# Substitutions in a minibinder against a bacterial DinB family protein

The target is a bacterial DinB family protein.

Target sequence: MQMSKMMIQPRLDYFHMIHGVTRRIVDQIPADKLDYKPTDAVRTFSETVQHMYGCLDSMMKMTKEGTFCEDTKADIKTKADLNKFVDDMFASAMKTWESVTDAELNRKVDAYGTSFDAWQFPFFAVDEHWHHRGALTIYLRMLGIAPIMIYDYQG

Starting minibinder: MRKFSEEERLKIIEELAKKFNLDLEEFKEDVYAFAEKYGVDINELMENLEELAKQKDGRPNPGNVAYFVFQSLLDVMRIAYFKRRRR

Predicted starting complex, target first:
């Protein structure tokens, strides 16, 4: 069996919904706490958000290009830089998805020491997003800030 | 591509709803909504769901197209759940 673009489209629509909540979680990060982390062994607030959205962009490109792409990066110094990066990466990923064809989805892509079907990367991007969003909620609570509720889709 | 009669589709839907402990009427509605809203051929969708129904007890194959089509169906179900006005 082969994958088609419309068979995956619900995953993108779902991601749009959870991104709306995450975007408001990013708004909750204090501007002077971008470099906060609970221990040296983990990413900071800013680095975690950058990875979540940088890998979204790169994984969507891996689907479209059929080749490995490293996480998209930017020089993030301020909260405004971080907000722009999040907005730009989401918009870029959705634009890349608009251009993907069924044929492109069914190519093999060599990545992470193995081979994947190109259609798998949108699913991996959602997995990465959930994994790291959990960390953001813990960081907020450690700073005494209650995170936006997981199902609050009303931005 | 195989063609599925209405009876064949309902049998597969019932089998999956039982297997995963889903509300049958909502699950059925969401399966057809997936095909209608996204313009997916119902026979192609049912072929993937039939393949999933044949898998042994909770042993998903991560590279299996049918498994990931089912994940997309779960996303349809989540979206529909939050749009239904029941609290």
């Amino acid at each position: 069996m082969q994958m088609s673009k419309m068979m995956i489209q619900p995953r993108l629509d779902y991601f749009h919904m959870i991104h709306g909540v995450t975007r408001r979680i990013v708004d909750q990060i204090p501007a002077d706490k971008l470099d906060y982390k609970p221990t040296d062994a983990v990413r900071t607030f800013s680095e975690t958000v950058q990875h979540m959205y940088g890998c979204l962009d790169s994984m969507m490109k891996m689907t479209k290009e059929g080749t490995f792409c490293e996480d998209t990066k930017a020089d993030i110094k301020t909260k405004a830089d971080l907000n722009k990066f999040v907005d730009d990466m989401f918009a870029s990923a959705m634009k890349t998805w608009e251009s993907v064809t069924d044929a492109e989805l069914n190519r093999k892509v060599d990545a992470y020491g193995t081979s994947f079907d190109a259609w798998q990367f949108p699913f991996f991007a959602v997995d990465e997003h959930w994994h790291h969003r959990g960390a953001l909620t813990i960081y907020l609570r450690m700073l005494g800030i209650a995170p936006i509720m997981i199902y609050d889709y009303q931005g | 591509m195989r063609k599925f009669s209405e009876e064949e589709r309902l049998k597969i839907i019932e089998e999956l709803a039982k297997k995963f402990n889903l509300d049958l009427e909502e699950f059925k509605e969401d399966v057809y909504a997936f095909a209608e809203k996204y313009g997916v051929d119902i026979n192609e969708l049912m072929e993937n769901l039939e393949e999933l129904a044949k898998q042994k007890d909770g042993r998903p194959n991560p590279g299996n197209v049918a498994y990931f089509v089912f994940q997309s169906l779960l996303d349809v179900m989540r979206i529909a759940y939050f749009k239904r006005r029941r609290r």

All structures and binding outcomes here are predictions from modeled complexes, not measurements.

## Leucine 24 to alanine, phenylalanine 34 to tyrosine, valine 65 to glycine, serine 72 to glutamine

The starting binder is the parent for these substitutions. Its Phe34 packs against target Met7 and Pro10, Val65 against Met1 and Met3, and Ser72 against Pro10 while hydrogen-bonding to the Met7 backbone. Leu24 has no stable target contact.

This variant is predicted to bind far worse and is discarded. No reliable complex emerges, and the cause cannot be assigned to any one substitution.

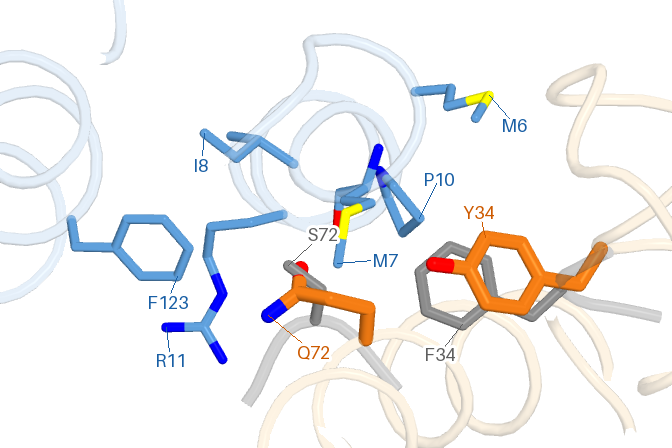
Serine 72 to glutamine and phenylalanine 34 to tyrosine are shown with target Met7 and Pro10, with old side chains gray, new ones orange and target residues blue. Here and below, any dashes link polar atoms that lie close in one sampled model; the text counts only contacts that most of the models share.

## Arginine 86 to lysine

Binder Arg86, in the terminal loop, makes no lasting target contact. Our model suggests that lysine leaves recognition essentially unchanged, so the parent stays. The lysine keeps the charge and is equally unengaged. Binder Glu47 gains contact with target Met1, without evident benefit.

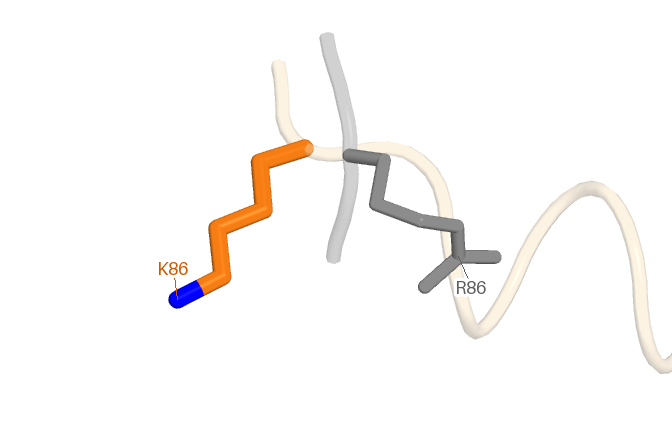
Arginine 86 to lysine is shown with the old binder superimposed on the new pose and no target residue close enough to draw.

## Phenylalanine 34 to lysine

Phe34, on binder helix 2, rests against target Met7 and Pro10. According to the prediction, the lysine variant binds far worse than the parent, and it is dropped. Its placement is uncertain, but a charged amine likely suits this nonpolar patch poorly.

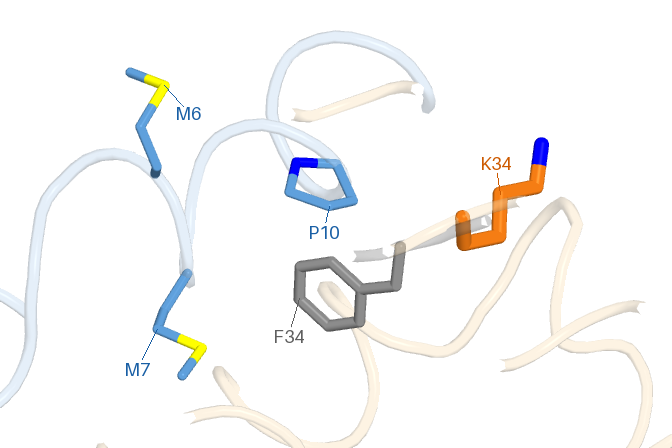
Phenylalanine 34 to lysine is superimposed on the earlier pose, beside target Met6, Met7 and Pro10.

## Phenylalanine 34 to tryptophan

Tryptophan puts a larger ring where binder Phe34 meets target Met7 and Pro10. Binding of this variant is predicted to be much weaker than the parent's, and it is rejected. Again no dependable pose results. Together with the lysine result, this suggests that the site needs phenylalanine's size and shape as well as its nonpolar character.

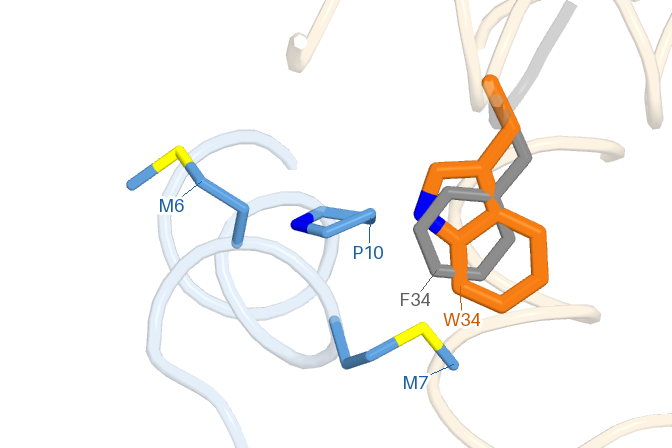
Phenylalanine 34 to tryptophan is shown with target Met6, Met7 and Pro10.

## Valine 76 to phenylalanine

Val76, on binder helix 4, contacts target Pro10. The phenylalanine variant is predicted to bind better and becomes the parent. Phe76 keeps that contact, while binder Ser72 shifts its packing from target Pro10 to Ile8. Aromatic faces pack well against proline rings, which may explain the gain.

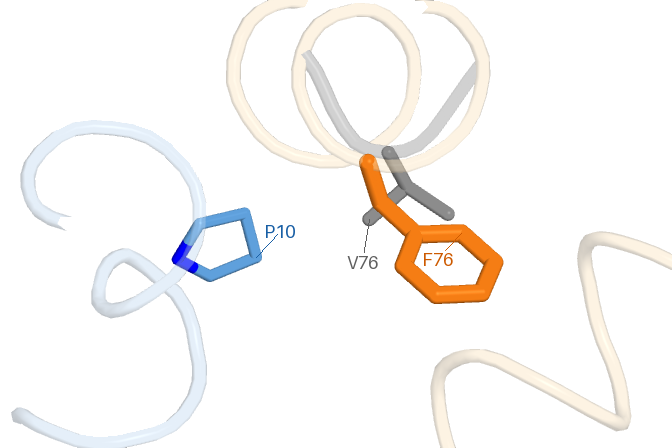
Valine 76 to phenylalanine is shown with target Pro10.

## Tyrosine 38 to tryptophan, phenylalanine 68 to lysine, isoleucine 79 to leucine, arginine 86 to histidine

Binder Tyr38 lies against target Gln9, Pro10 and Asp13, hydrogen-bonding to the last. Phe68 contacts target Trp119 and Phe123, Ile79 contacts Asp13, Tyr14 and Met17, and Arg86 grazes Tyr153 and Gly155.

Our model suggests that the combination severely hinders recognition, and the parent stays. No credible pose is found. Loss of the tyrosine hydroxyl and a charge beside the target's aromatic rings are plausible but untested causes.

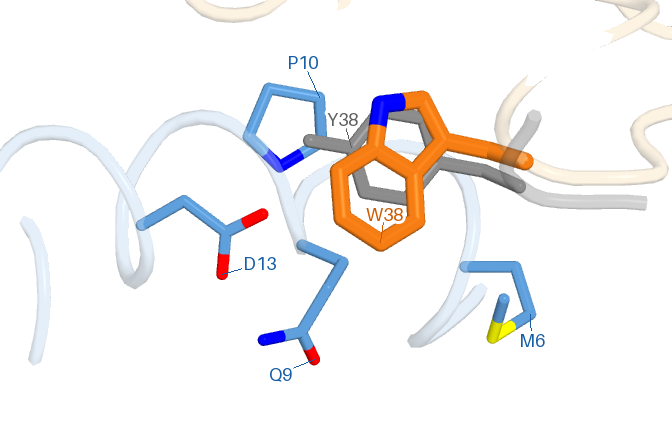
Tyrosine 38 to tryptophan is shown with target Gln9, Pro10 and Asp13.

## Glutamate 44 to serine, isoleucine 79 to phenylalanine

Glu44, on binder helix 3, packs against target Met7, and Ile79, on helix 4, against Asp13, Tyr14 and Met17. According to the prediction, this variant binds far worse than the parent, and it is set aside.

Ser44 hardly reaches Met7, and Phe79 retains only Met17. Binder Tyr38 loses its packing on target Asp13, and binder Phe82 separates from target Tyr151 and Tyr153. The serine may be too short, the ring may displace its neighbors, or both.

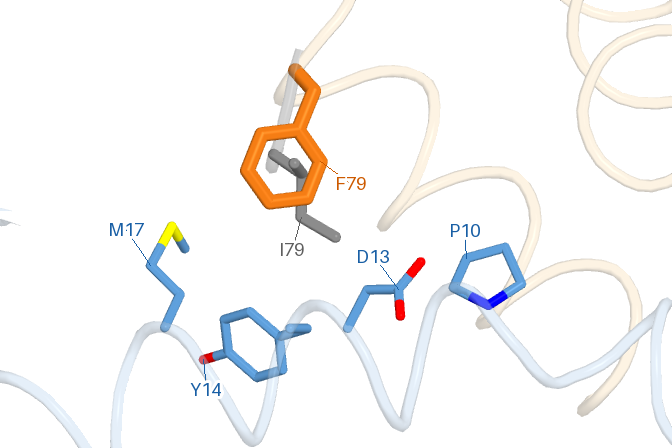
Isoleucine 79 to phenylalanine is shown with target Asp13, Tyr14 and Met17.

## Leucine 45 to tryptophan, glutamate 51 to phenylalanine, valine 65 to aspartate, phenylalanine 68 to tryptophan

Binder Leu45 touches target Met7, and Glu51 touches Met1. Val65 contacts target Met1, Gln2, Met3 and Trp119, while Phe68 contacts Trp119 and Phe123. Predicted binding of this variant is much weaker than the parent's, and it is discarded.

Trp45 contacts Met6 instead, Phe51 loses the target, Asp65 keeps only Met1, and Trp68 adds Met1 and Met3. Target Met7 gains binder Ser72 packing but loses Phe34, Val40 and Glu44. Added bulk and a carboxylate in nonpolar surroundings may together disrupt the fit around the methionines.

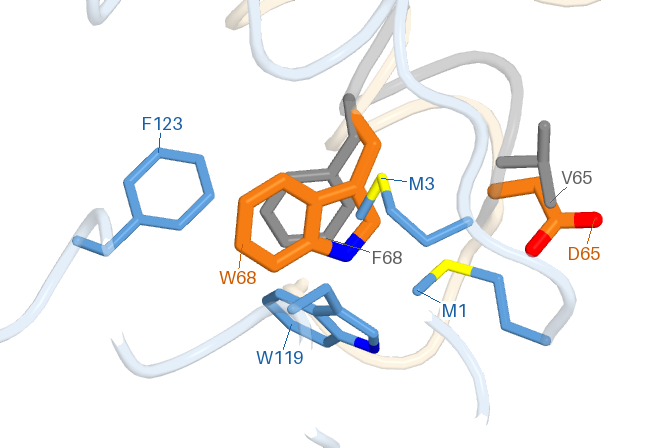
Phenylalanine 68 to tryptophan and valine 65 to aspartate are shown with target Met1, Met3, Trp119 and Phe123, the old binder superimposed on the new pose.

## Glutamate 51 to aspartate

Glu51, on binder helix 3, rests against target Met1. The aspartate variant is expected to bind worse and is not kept. Asp51 only brushes Met1. Since the charge is unchanged, the shorter reach is the likely cause.

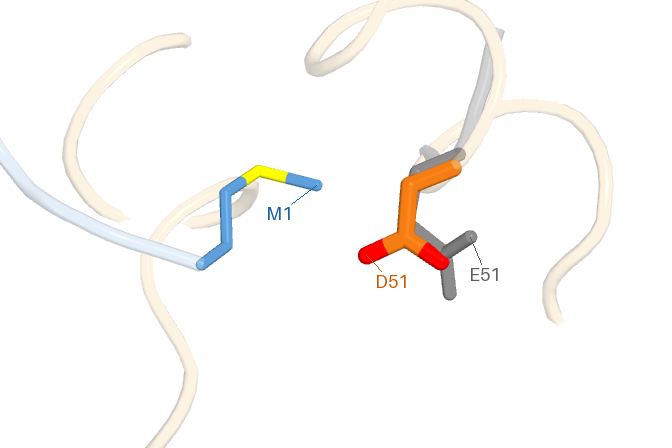
Glutamate 51 to aspartate is shown with target Met1.

## Tyrosine 38 to methionine, valine 40 to leucine, serine 72 to methionine, arginine 78 to glutamate

Binder Tyr38 contacts target Gln9 and Pro10 and hydrogen-bonds to Asp13, while Val40, in a loop, contacts Met6 and Met7. Ser72 touches target Ile8 and bonds to the Met7 backbone, and Arg78 packs against and hydrogen-bonds to Tyr14.

Our model suggests that these substitutions greatly impair recognition, so the parent is retained. The complex cannot be placed reliably. Removing several hydrogen-bonding groups at once may be responsible.

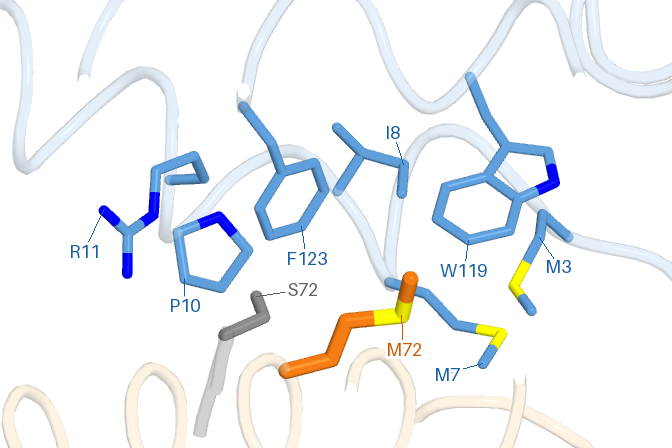
Serine 72 to methionine is shown with target Met7, Ile8, Pro10 and Arg11.

## Phenylalanine 68 to tyrosine

Phe68, on binder helix 4, sits against target Trp119 and Phe123. According to the prediction, the tyrosine variant binds about as well as the parent, which stays. Tyr68 keeps the same partners, and its hydroxyl appears to add nothing.

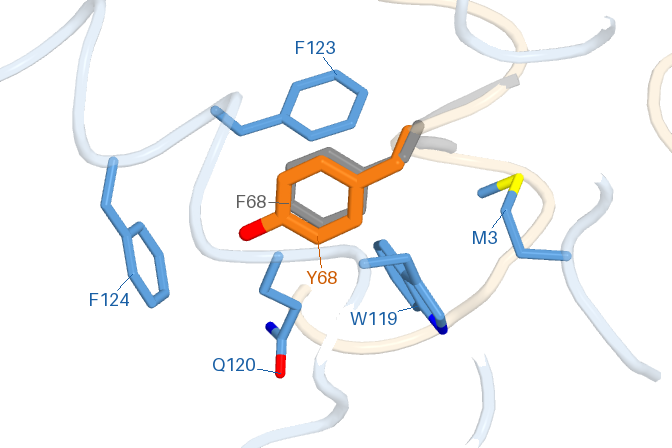
Phenylalanine 68 to tyrosine is shown with target Trp119 and Phe123.

## Phenylalanine 68 to isoleucine, serine 72 to asparagine

Binder Phe68 contacts target Trp119 and Phe123, and Ser72, a helical turn away, touches Ile8 and bonds to the Met7 backbone. This variant's computed binding is far weaker than the parent's, and it is rejected.

No trustworthy pose emerges. As with glutamine and methionine, a larger residue at 72 may crowd the target backbone, although each comes with other substitutions. The branched isoleucine could also fit poorly.

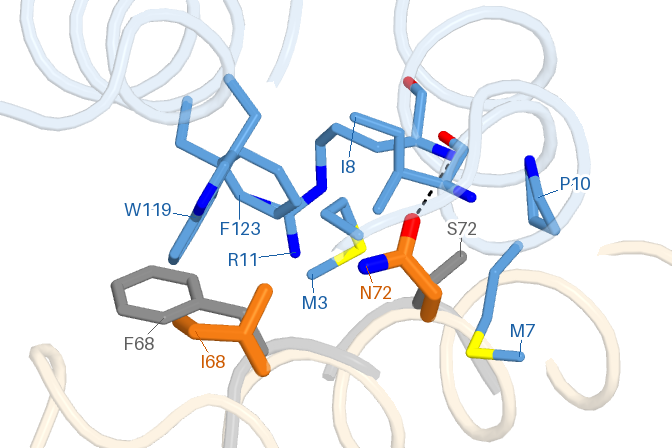
Serine 72 to asparagine and phenylalanine 68 to isoleucine are shown with target Met7, Ile8, Trp119 and Phe123.

## Phenylalanine 68 to methionine

Methionine replaces the binder ring that faces target Trp119 and Phe123. This variant is predicted to bind better and becomes the parent. Met68 keeps both partners, while binder Gln71 loses contact with target Arg11 and Phe123. The contacts alone do not explain the gain, but a flexible, sulfur-containing chain may fit these rings better than phenylalanine or tyrosine.

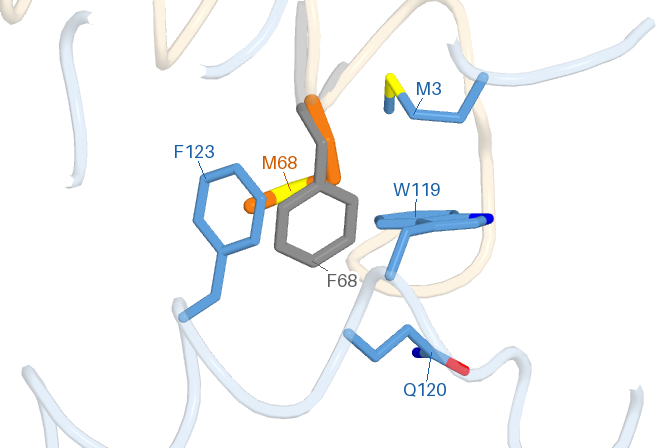
Phenylalanine 68 to methionine is shown with target Met3, Trp119 and Phe123.

## Asparagine 48 to valine, glutamate 51 to isoleucine

Asn48 and Glu51, on binder helix 3, both touch target Met1. Our model suggests that the pair hinders recognition, and neither is kept. Both new residues contact Met1, and Val48 also reaches target Met7, but binder Glu44 and Leu45 lose Met7. The branched side chains may shift the helix, offsetting any hydrophobic gain.

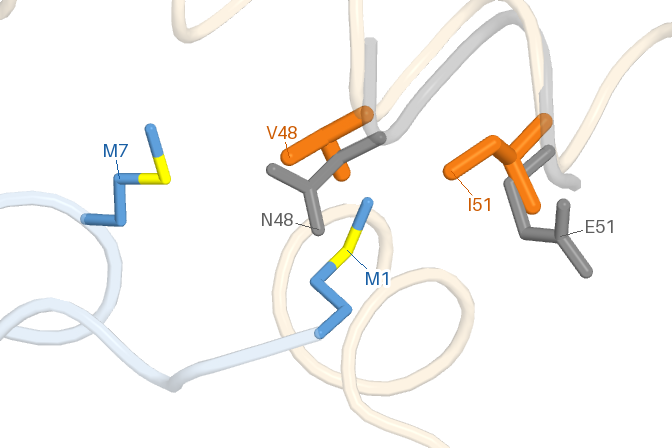
Asparagine 48 to valine and glutamate 51 to isoleucine are shown with target Met1 and Met7.

## Tyrosine 38 to phenylalanine

Tyr38, on binder helix 2, packs against target Gln9 and Pro10 and hydrogen-bonds to Asp13. The phenylalanine variant is predicted to bind worse than the parent, and it is dropped.

Phe38 preserves the packing but cannot make the bond, which suggests that the hydroxyl matters. Binder Arg78 also approaches target Arg11, a potentially repulsive pairing.

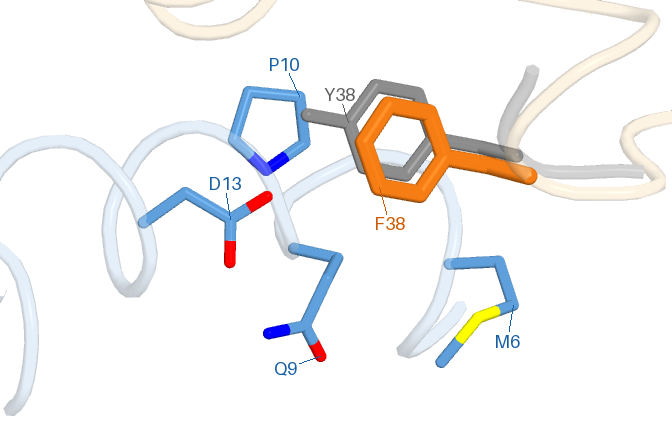
Tyrosine 38 to phenylalanine is shown with target Gln9, Pro10 and Asp13.

## Glutamate 47 to leucine

Glu47, on binder helix 3, just grazes target Met1. Predicted binding of the leucine variant is on par with that of the parent, which stays. Leu47 is equally peripheral, so it probably buries little surface. A new hydrogen bond from binder Arg86 to the target Tyr153 backbone brings no clear benefit.

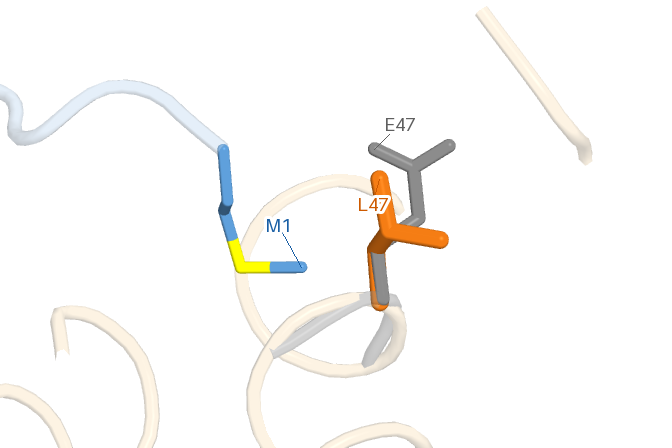
Glutamate 47 to leucine is shown with target Met1.

## Tyrosine 81 to arginine, lysine 83 to glutamate

Neither Tyr81 nor Lys83, on binder helix 4, has a persistent target contact. This variant is expected to bind better and becomes the parent. The new residues also stay clear of the target, but binder Phe82, between them, exchanges target Tyr151 for Met17. The benefit may be indirect, and the two substitutions cannot be separated.

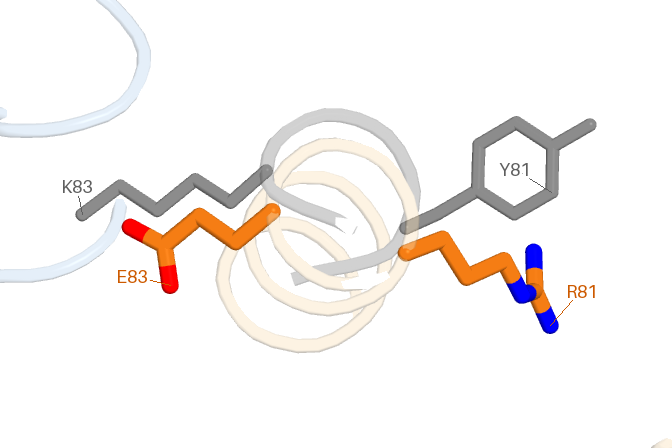
Tyrosine 81 to arginine and lysine 83 to glutamate are shown with no target residue close enough to draw.

## Methionine 46 to phenylalanine, glutamate 50 to aspartate, leucine 74 to methionine, arginine 86 to lysine

Binder Met46 and Glu50 lie on helix 3, Leu74 on helix 4 and Arg86 in the terminal loop, none in steady contact with the target. Our model suggests that the combination enhances recognition, and it is carried forward.

The new residues make no stable target contacts either, leaving the gain unexplained. Lys86 alone was neutral in the starting binder, so the other substitutions may contribute, perhaps through internal packing.

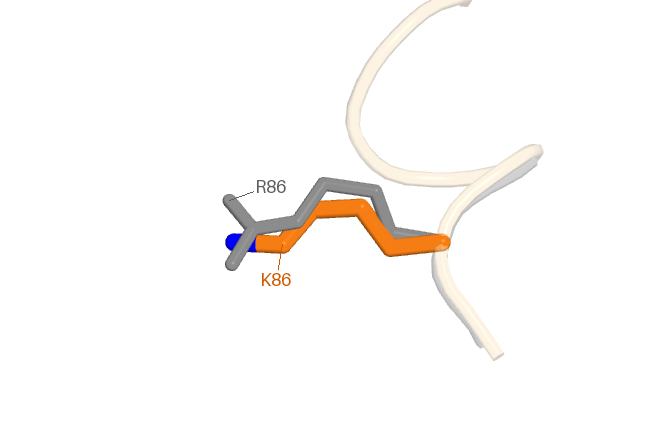
Arginine 86 to lysine is shown with no target residue close enough to draw.

## The final design

This last design is the best overall. It carries Phe46, Asp50, Met68, Met74, Phe76, Arg81, Glu83 and Lys86. Its interface is modeled with confidence, and its predicted binding is far better than the starting binder's.

Final sequence: MRKFSEEERLKIIEELAKKFNLDLEEFKEDVYAFAEKYGVDINELFENLDELAKQKDGRPNPGNVAYMVFQSLMDFMRIARFERRKR

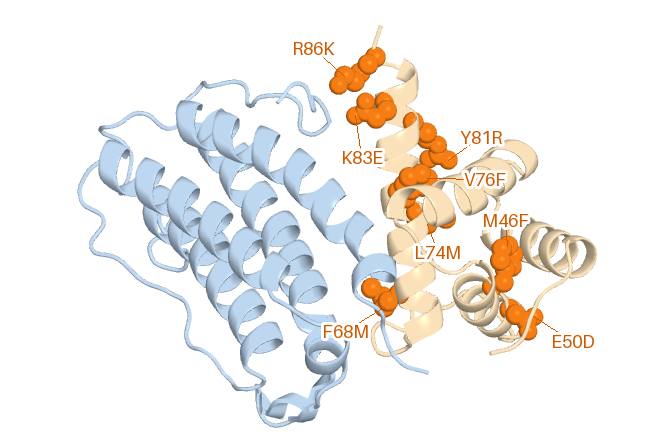
The final complex has the target in pale blue, the binder in pale orange and the side chains that differ from the start as orange spheres.

## What the target wants from a binder

The predictions favor closely fitted, largely nonpolar packing around target Met7 and Pro10, supplied by binder Phe34, Val40, Glu44, Leu45, Val69 and Phe76. Position 34 prefers phenylalanine to lysine or tryptophan, and position 76 prefers it to valine. Against target Trp119 and Phe123, methionine at binder position 68 is predicted to outperform phenylalanine and tyrosine. Near target Met1, position 51 favors glutamate's length over aspartate's.

Among polar contacts, the hydrogen bond from binder Tyr38 to target Asp13 has the clearest support. Binder Ser72 bonds to the target Met7 backbone and probably needs to stay small. Binder Asp75 forms a salt bridge with target Arg11, while binder Val65 covers the target's N-terminus, and Ile79 and Phe82 cover Met17. None of these latter positions is tested alone.

The predictions disfavor extra bulk around target Met7, new charges on the nonpolar patches, and replacing several interface residues at once. They also favor exploring positions outside the interface, where combined substitutions can improve modeled binding without touching the target.